Student: The target is Vibrio flavodoxin: MQSQIDSYISAKNHWLSQQVDVEYPTPESLMGRKVYLETEQDVKYSVSEIESLLNNKVGLDVIEVDFHRLTILFAVLQASHLSDKPDNQNLIIEFLTQIILDNEYQLFLGFDGGEAVSALICKIDLDDRLAVLTDIVISKKAQNLFKTSDFASDVLQHLISKSLIIHKVIHPSWV

The starting minibinder is: NRERERVVITRFQEVRRELIDAYLNSDTPAEKAKVRKVEAEYDGLVEQLAALGIDADNFKAFRRAAVEILG

In silico complex, binder last:
């Protein structure tokens, strides 16, 4: 189980890292990749049955990122969580705004009253009936109302509403 | 023409930075109004780039075009 978890997380980080493996990368995007990957190497993951992750809390409005401006908003939320240093935030933003959306990984935003307050990355493996949730963040101003596990529940309920069959979820350890 | 491309690419890079800064500083009603204004300009520039054959949503394609045109 742990080696399978490590494989999915390694694949996600590879998918992100290759976004700037292009002919004309900006120096800032390459530096931002380094800062991002150094921060993410310490994150621990668990696997849970999906039912144990669903809660009854009235949740955030879940929007899939499908437009480039939303990718910028996603990057801002991630960078603000990953670093308090403005220079590092700008490097991470330069890296993450270069994500090219595809069908392998989905980016989700959570909105509270029209304001984006949460973000995560999701991969669905239909053959294994598995969801992989990574990079789950809640903005500082919303942390008194929502935990990362709450937004995970919101996204999982969204996936269920789309008739996806998911039995198990790989997710960041909630501790 | 090439001069039009240079103007649009240069302005897009400026507005993209302005949008990032606006999202980072979006707490007050005035700051939220600025976000909406910059978003509209950004969206307009994406359309102008698309009309010139430049896909602003594809970093590889945009960077290639920017390097070739701005030199």

Every structure and binding outcome here is predicted rather than measured. What does mutating the binder with Y23F+D43I do to binding strength?

Tutor: Predicted binding is about the same, so the starting design remains our template, the best so far. On helix 1, F23 covers target I72, L73 and V76 as tyrosine does, suggesting the hydroxyl is dispensable. On helix 2, I43 still touches target R69 but gives up the salt bridge.

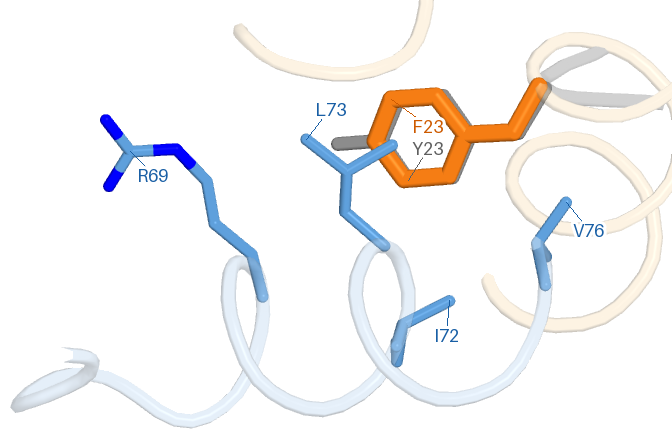
Y23F beside target R69, I72, L73 and V76, with the old side chain gray, the new one orange and target residues blue. Here and below, any dashes link polar atoms that lie close in one sampled model; the text goes by what most predictions agree on, which may be fewer bonds.

Student: Is complex formation favoured or disfavoured by D27E+N58I?

Tutor: Strongly disfavoured in the prediction. In the template's loops, D27 pairs with target K141 and N58 grazes target I100. The variant cannot be placed reliably on the target, so its contacts offer no explanation.

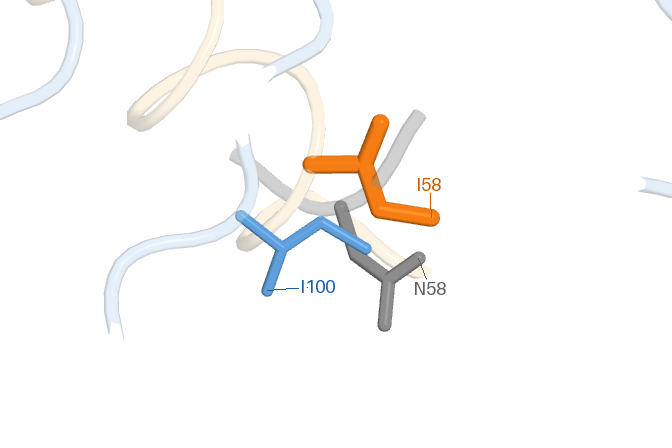
N58I near target I100, with the variant laid onto the template's pose.

Student: True or false: D57Q+K60H binds less tightly than the template.

Tutor: False; it is predicted to bind more tightly and becomes the template. Loop residue 57 goes from resting against target H68 to hydrogen bonding with its backbone and touching target F67. On helix 3, H60 keeps lysine's contact with target V22, adds packing against Q98 and I100, and hydrogen bonds to the target backbone at Q19 and Q98. Either mutation could supply the gain.

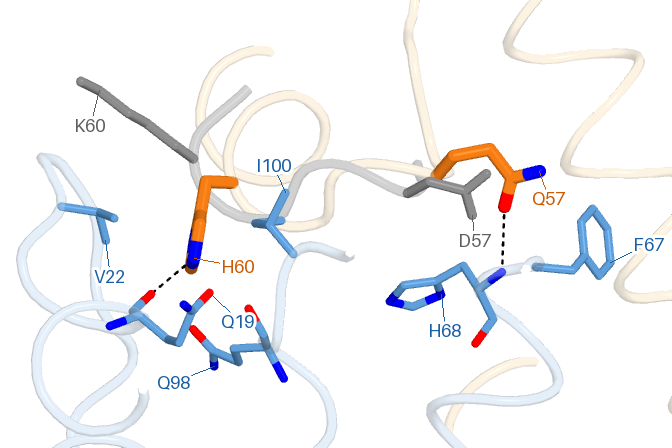
K60H+D57Q among target Q19, V22, F67, H68, Q98 and I100.

Student: How does I20V+Y23A affect binding strength?

Tutor: Predicted binding falls sharply. On helix 1, V20 still meets target I93, but A23 reaches only target V76, abandoning I72 and L73. Uncovering that hydrophobic patch is a likely cause, though the mutations are not separated.

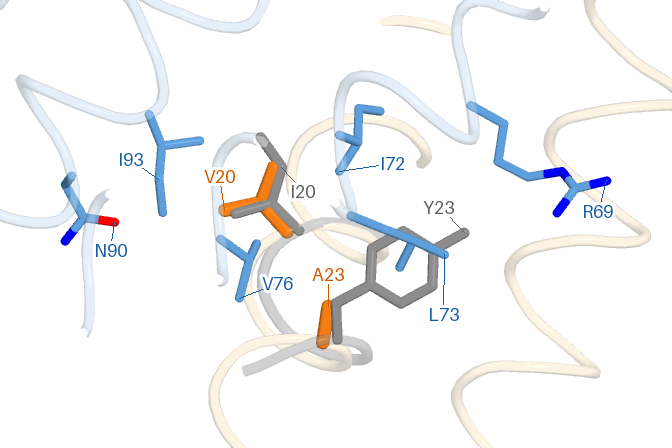
Y23A+I20V facing target I72, L73, V76 and I93.

Student: Does L19K+Y42E favour or disfavour the complex?

Tutor: It strongly disfavours the modelled complex. Helix 1 residue 19 still lies against target R69 and I72, but now brings a positive charge beside the arginine. On helix 2, E42 loses tyrosine's hydrogen bond to target H68 and most of its packing on R69 and I72. Binder E39 also loses its salt bridge.

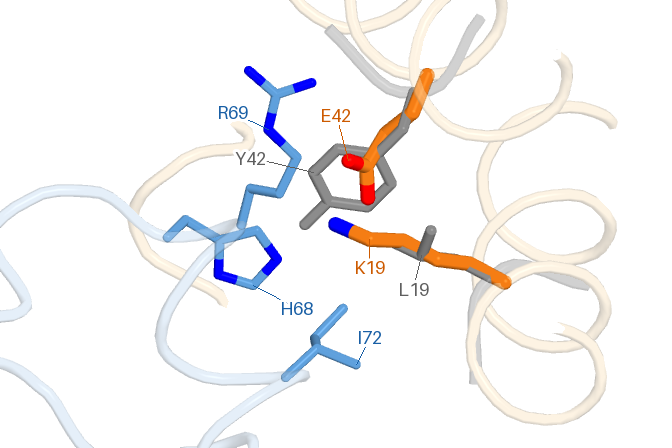
L19K+Y42E beside target H68, R69 and I72.

Student: True or false: L19Y+Q57V weakens binding.

Tutor: True, and the predicted loss is large. Y19 loses leucine's hold on target R69 and I72, V57 loses glutamine's contacts with target F67 and H68, and the binder shifts position. Tyrosine may be too bulky here, and valine's side chain cannot hydrogen bond.

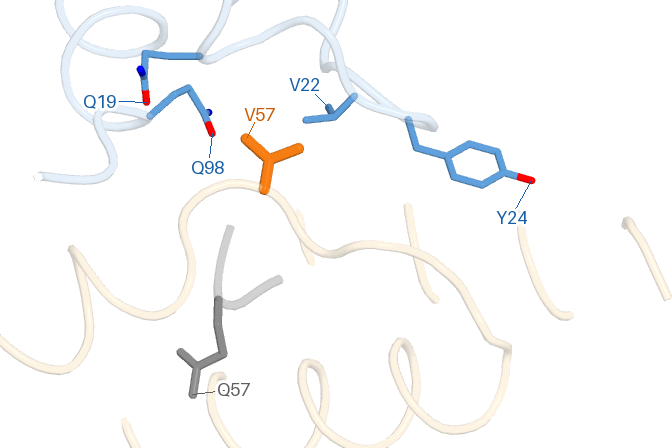
Q57V with target Q19, V22, Y24 and Q98, the old binder laid onto the new pose.

Student: What is the impact of L24D+R64Y?

Tutor: Computed binding strength decreases. On helix 1, L24 nestles against target V76 and I93, whereas aspartate only brushes V76. On helix 3, Y64 keeps arginine's contact with target Y24 but forfeits the salt bridge to target E23. Both losses may contribute.

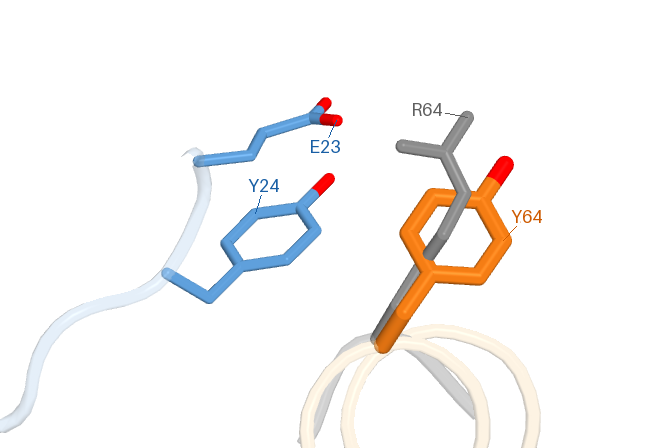
R64Y beside target E23 and Y24.

Student: Is association favoured or disfavoured by I20V+D43L?

Tutor: Disfavoured, the prediction says. V20 still touches target I93, but L43 loses the salt bridge to target R69 and hardly reaches it. Binder L19 also leaves target R69 and I72, and binder R16 stops pairing with target E94, so the cost may be spread out.

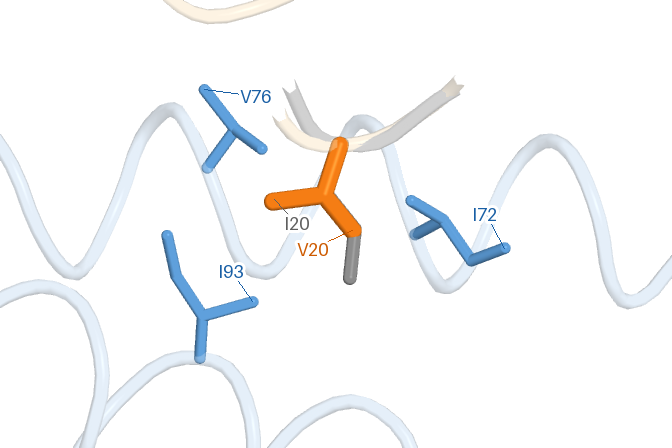
I20V near target I72, V76 and I93.

Student: True or false: E39D+N58W binds less tightly than the template.

Tutor: True; predicted binding is far weaker. Yet D39 on helix 2 keeps the salt bridge to target R69, and W58 retains target I100 while adding L101. The trouble may be indirect: binder L19 loses target I72, and binder Q57 loses its hydrogen bond to target H68.

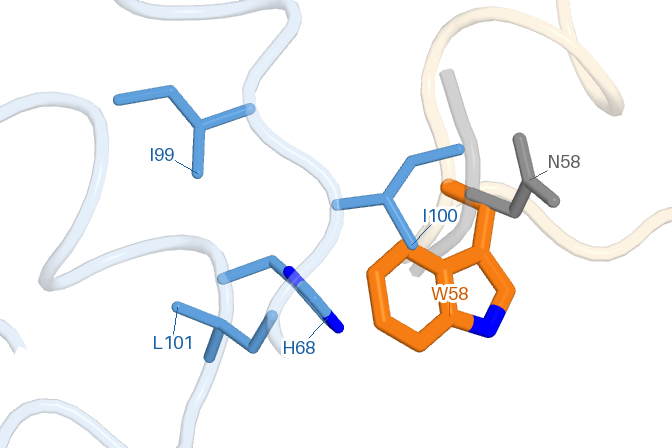
N58W beside target H68, I99, I100 and L101.

Student: What happens to binding strength with K37R+F59P?

Tutor: It is predicted to increase, and both mutations join the template. At the start of helix 3, F59 touches only target Q98, while proline fits against H68, Q98 and I100. Proline often suits a helix's first turn, and binder R63 gains packing on target Y24. Residue 37 on helix 2 makes no lasting contact either way, so F59P seems the likelier cause, though no step isolates it.

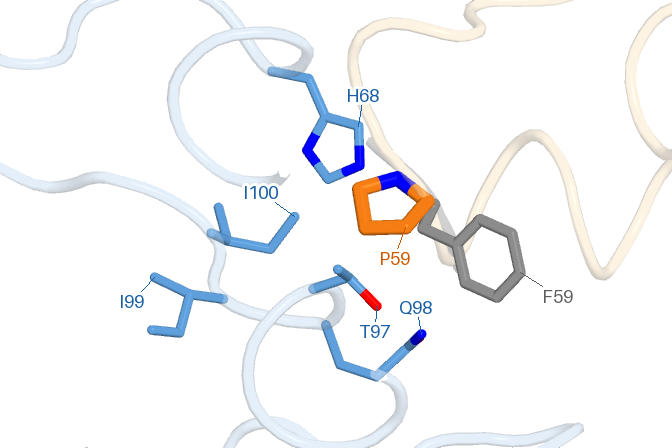
F59P among target H68, T97, Q98, I99 and I100.

Student: Does R16T+F62L favour or disfavour complex formation?

Tutor: Neither; predicted formation is essentially unaffected, and the template stays. On helix 1, R16 makes a salt bridge to target E94 and a hydrogen bond to T97, while threonine merely skims target I72. Residue 62 on helix 3 has no stable contact before or after.

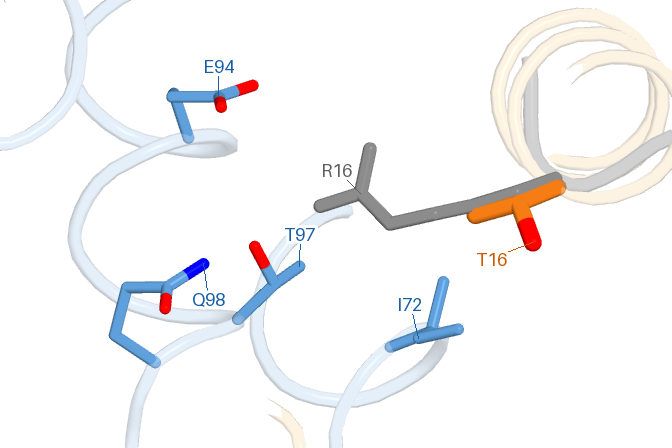
R16T near target I72, E94, T97 and Q98.

Student: True or false: Q57M+R63Y loosens binding.

Tutor: True, by a wide predicted margin. M57 touches target F67 instead of bonding to the H68 backbone. On helix 3, Y63 still lies against target Y24 and T26 but lacks arginine's bond to the Y24 backbone. New hydrogen bonds from binder Y42 and H60 apparently do not compensate.

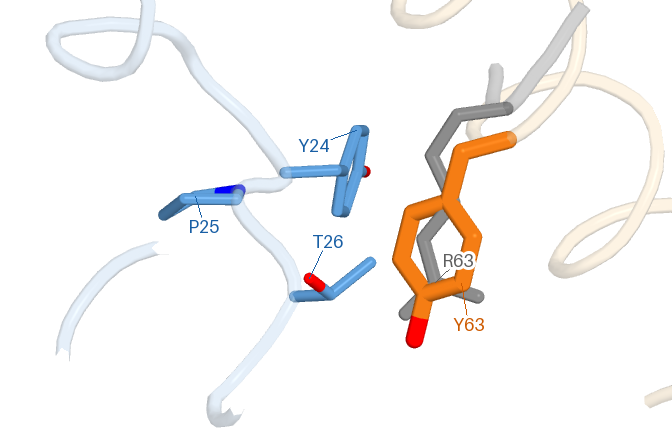
R63Y beside target Y24, P25 and T26.

Student: How does R16T+G44R change binding strength?

Tutor: Predicted strength is about level, so neither mutation is kept. T16 again gives up the links to target E94 and T97, and residue 44 on helix 2 makes no consistent contact as glycine or arginine.

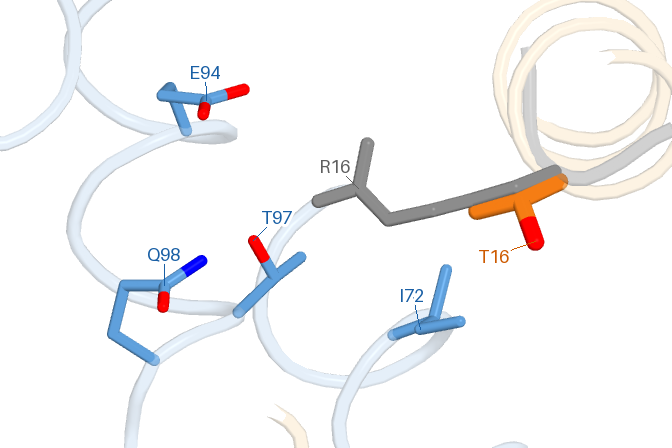
R16T with target I72, E94, T97 and Q98.

Student: Is the complex favoured or disfavoured by R16T+S26N?

Tutor: Neither, as modelled, and the template stands. Loop residue 26 bonds to target K141 through its own backbone, which asparagine preserves, and binder K32 gains a salt bridge to target E115. With three different partners, R16T leaves the outcome level, suggesting that arginine's polar contacts add little.

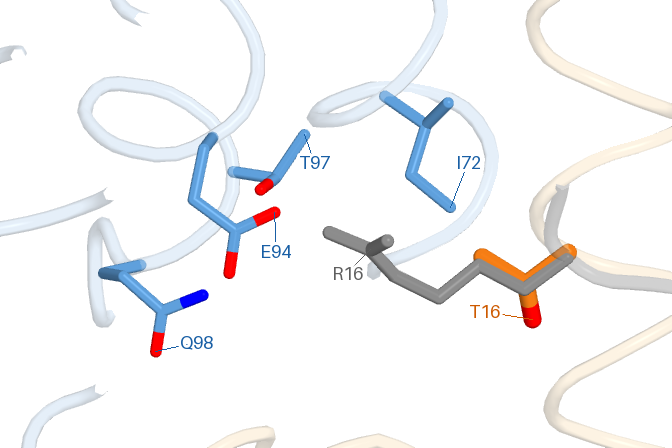
R16T facing target I72, E94, T97 and Q98.

Student: True or false: L24V+Q57F binds less tightly than the template.

Tutor: True, it is expected to bind less tightly. The shorter V24 keeps target V76 but loses Q89 and I93. F57 leans on target H68 without glutamine's hydrogen bond, and binder P59 loses its contact there. Reach at 24 and hydrogen bonding at 57 may both matter.

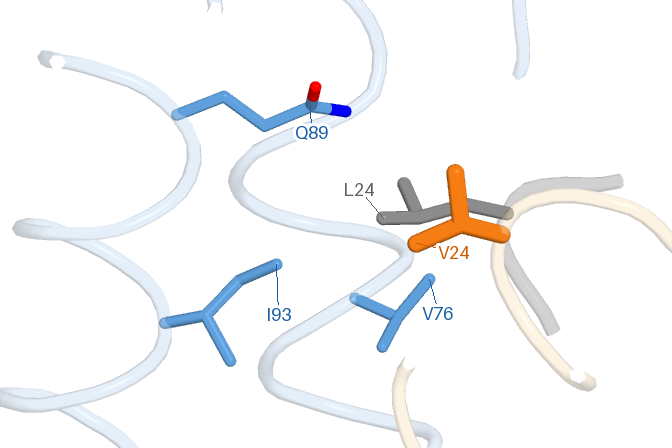
L24V beside target V76, Q89 and I93.

Student: What effect does E39D+Y42Q have?

Tutor: Predicted binding drops steeply. D39 keeps the salt bridge to target R69 but not the packing, and Q42 scarcely reaches target R69 and I72, where tyrosine sits. Binder L19 and Q57 lose contacts too, so the ring may support the surrounding interface. However, both steps containing E39D fare badly, so it may share the blame.

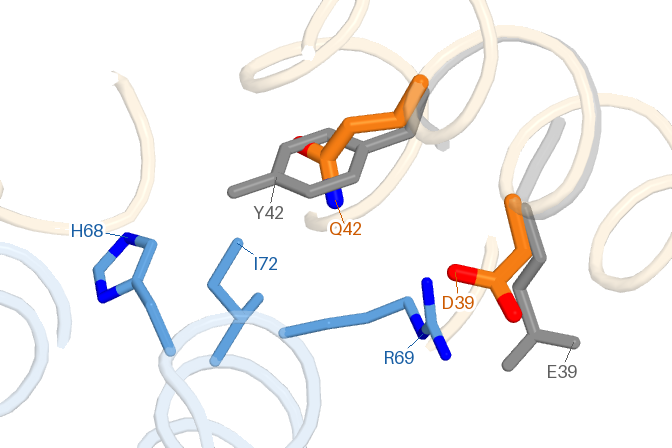
Y42Q+E39D near target H68, R69 and I72.

Student: Does Y23V+E39Y favour or disfavour association?

Tutor: It heavily disfavours it in the prediction. V23 touches target L73 and V76 but misses I72, as alanine does. Y39 trades the salt bridge with target R69 for a bond to its backbone, and binder L19 slips off that arginine. Lost hydrophobic cover and lost charge pairing are both plausible causes.

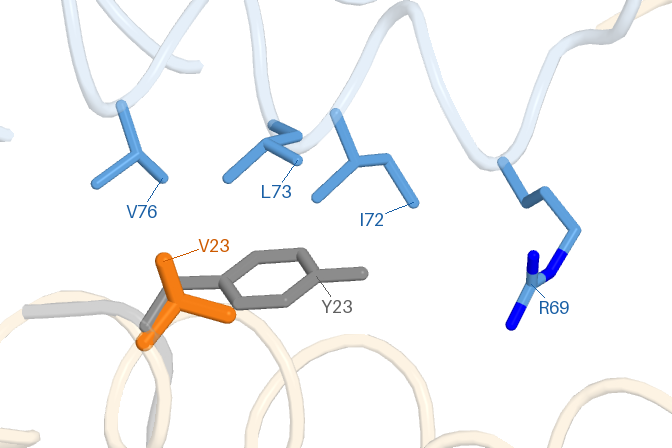
Y23V facing target R69, I72, L73 and V76.

Student: True or false: R17T+K32R weakens binding.

Tutor: False; predicted binding is roughly equal, and the template is unchanged. On helix 1, T17 loses only a glancing contact with target N90. On helix 2, R32 avoids lysine's closeness to the positive target K141 and just brushes E115, with no evident benefit.

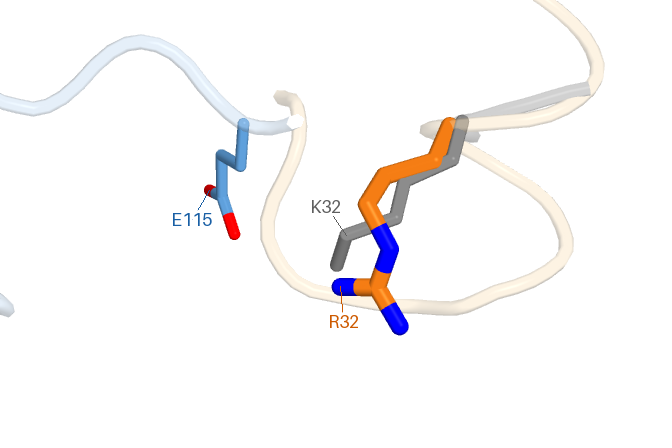
K32R near target E115.

Student: Which design comes out best overall?

Tutor: The one carrying K37R+D57Q+F59P+K60H, predicted to bind far better than the start, with a confidently modelled interface: NRERERVVITRFQEVRRELIDAYLNSDTPAEKAKVRRVEAEYDGLVEQLAALGIDAQNPHAFRRAAVEILG

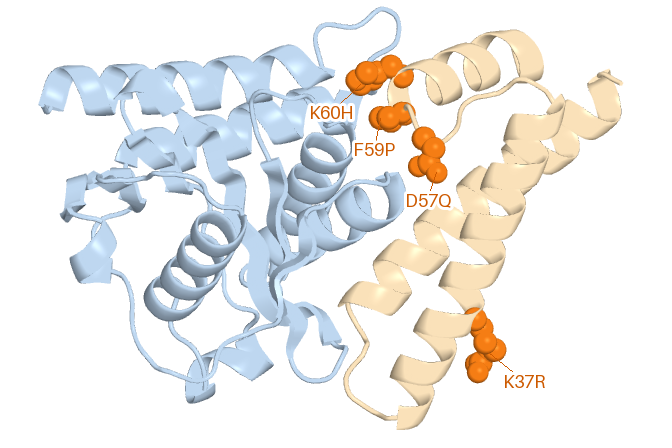
The final complex, with the target pale blue, the binder pale orange and side chains that differ from the start as orange spheres.

Student: What does this target want from a binder?

Tutor: The predictions favour hydrophobic side chains on binder helix 1 against target I72, L73, V76 and I93: leucines at 19 and 24, isoleucine at 20 and an aromatic ring at 23. Around target R69, they favour binder E39 and Y42, while the charge at 43 seems negotiable. Further along, they favour a compact P59, with Q57, H60 and R63 hydrogen bonding to the target's backbone and R64 pairing with target E23.

Because the mutations come in pairs, these individual roles are inferences. Binder positions 16, 17, 26, 32, 44 and 62 appear tolerant of the replacements tried. The predictions argue against shrinking 23, 24 or 42, placing charge at 19 or 24, replacing E39, and putting hydrophobic or aromatic side chains at 57, 58 or 63.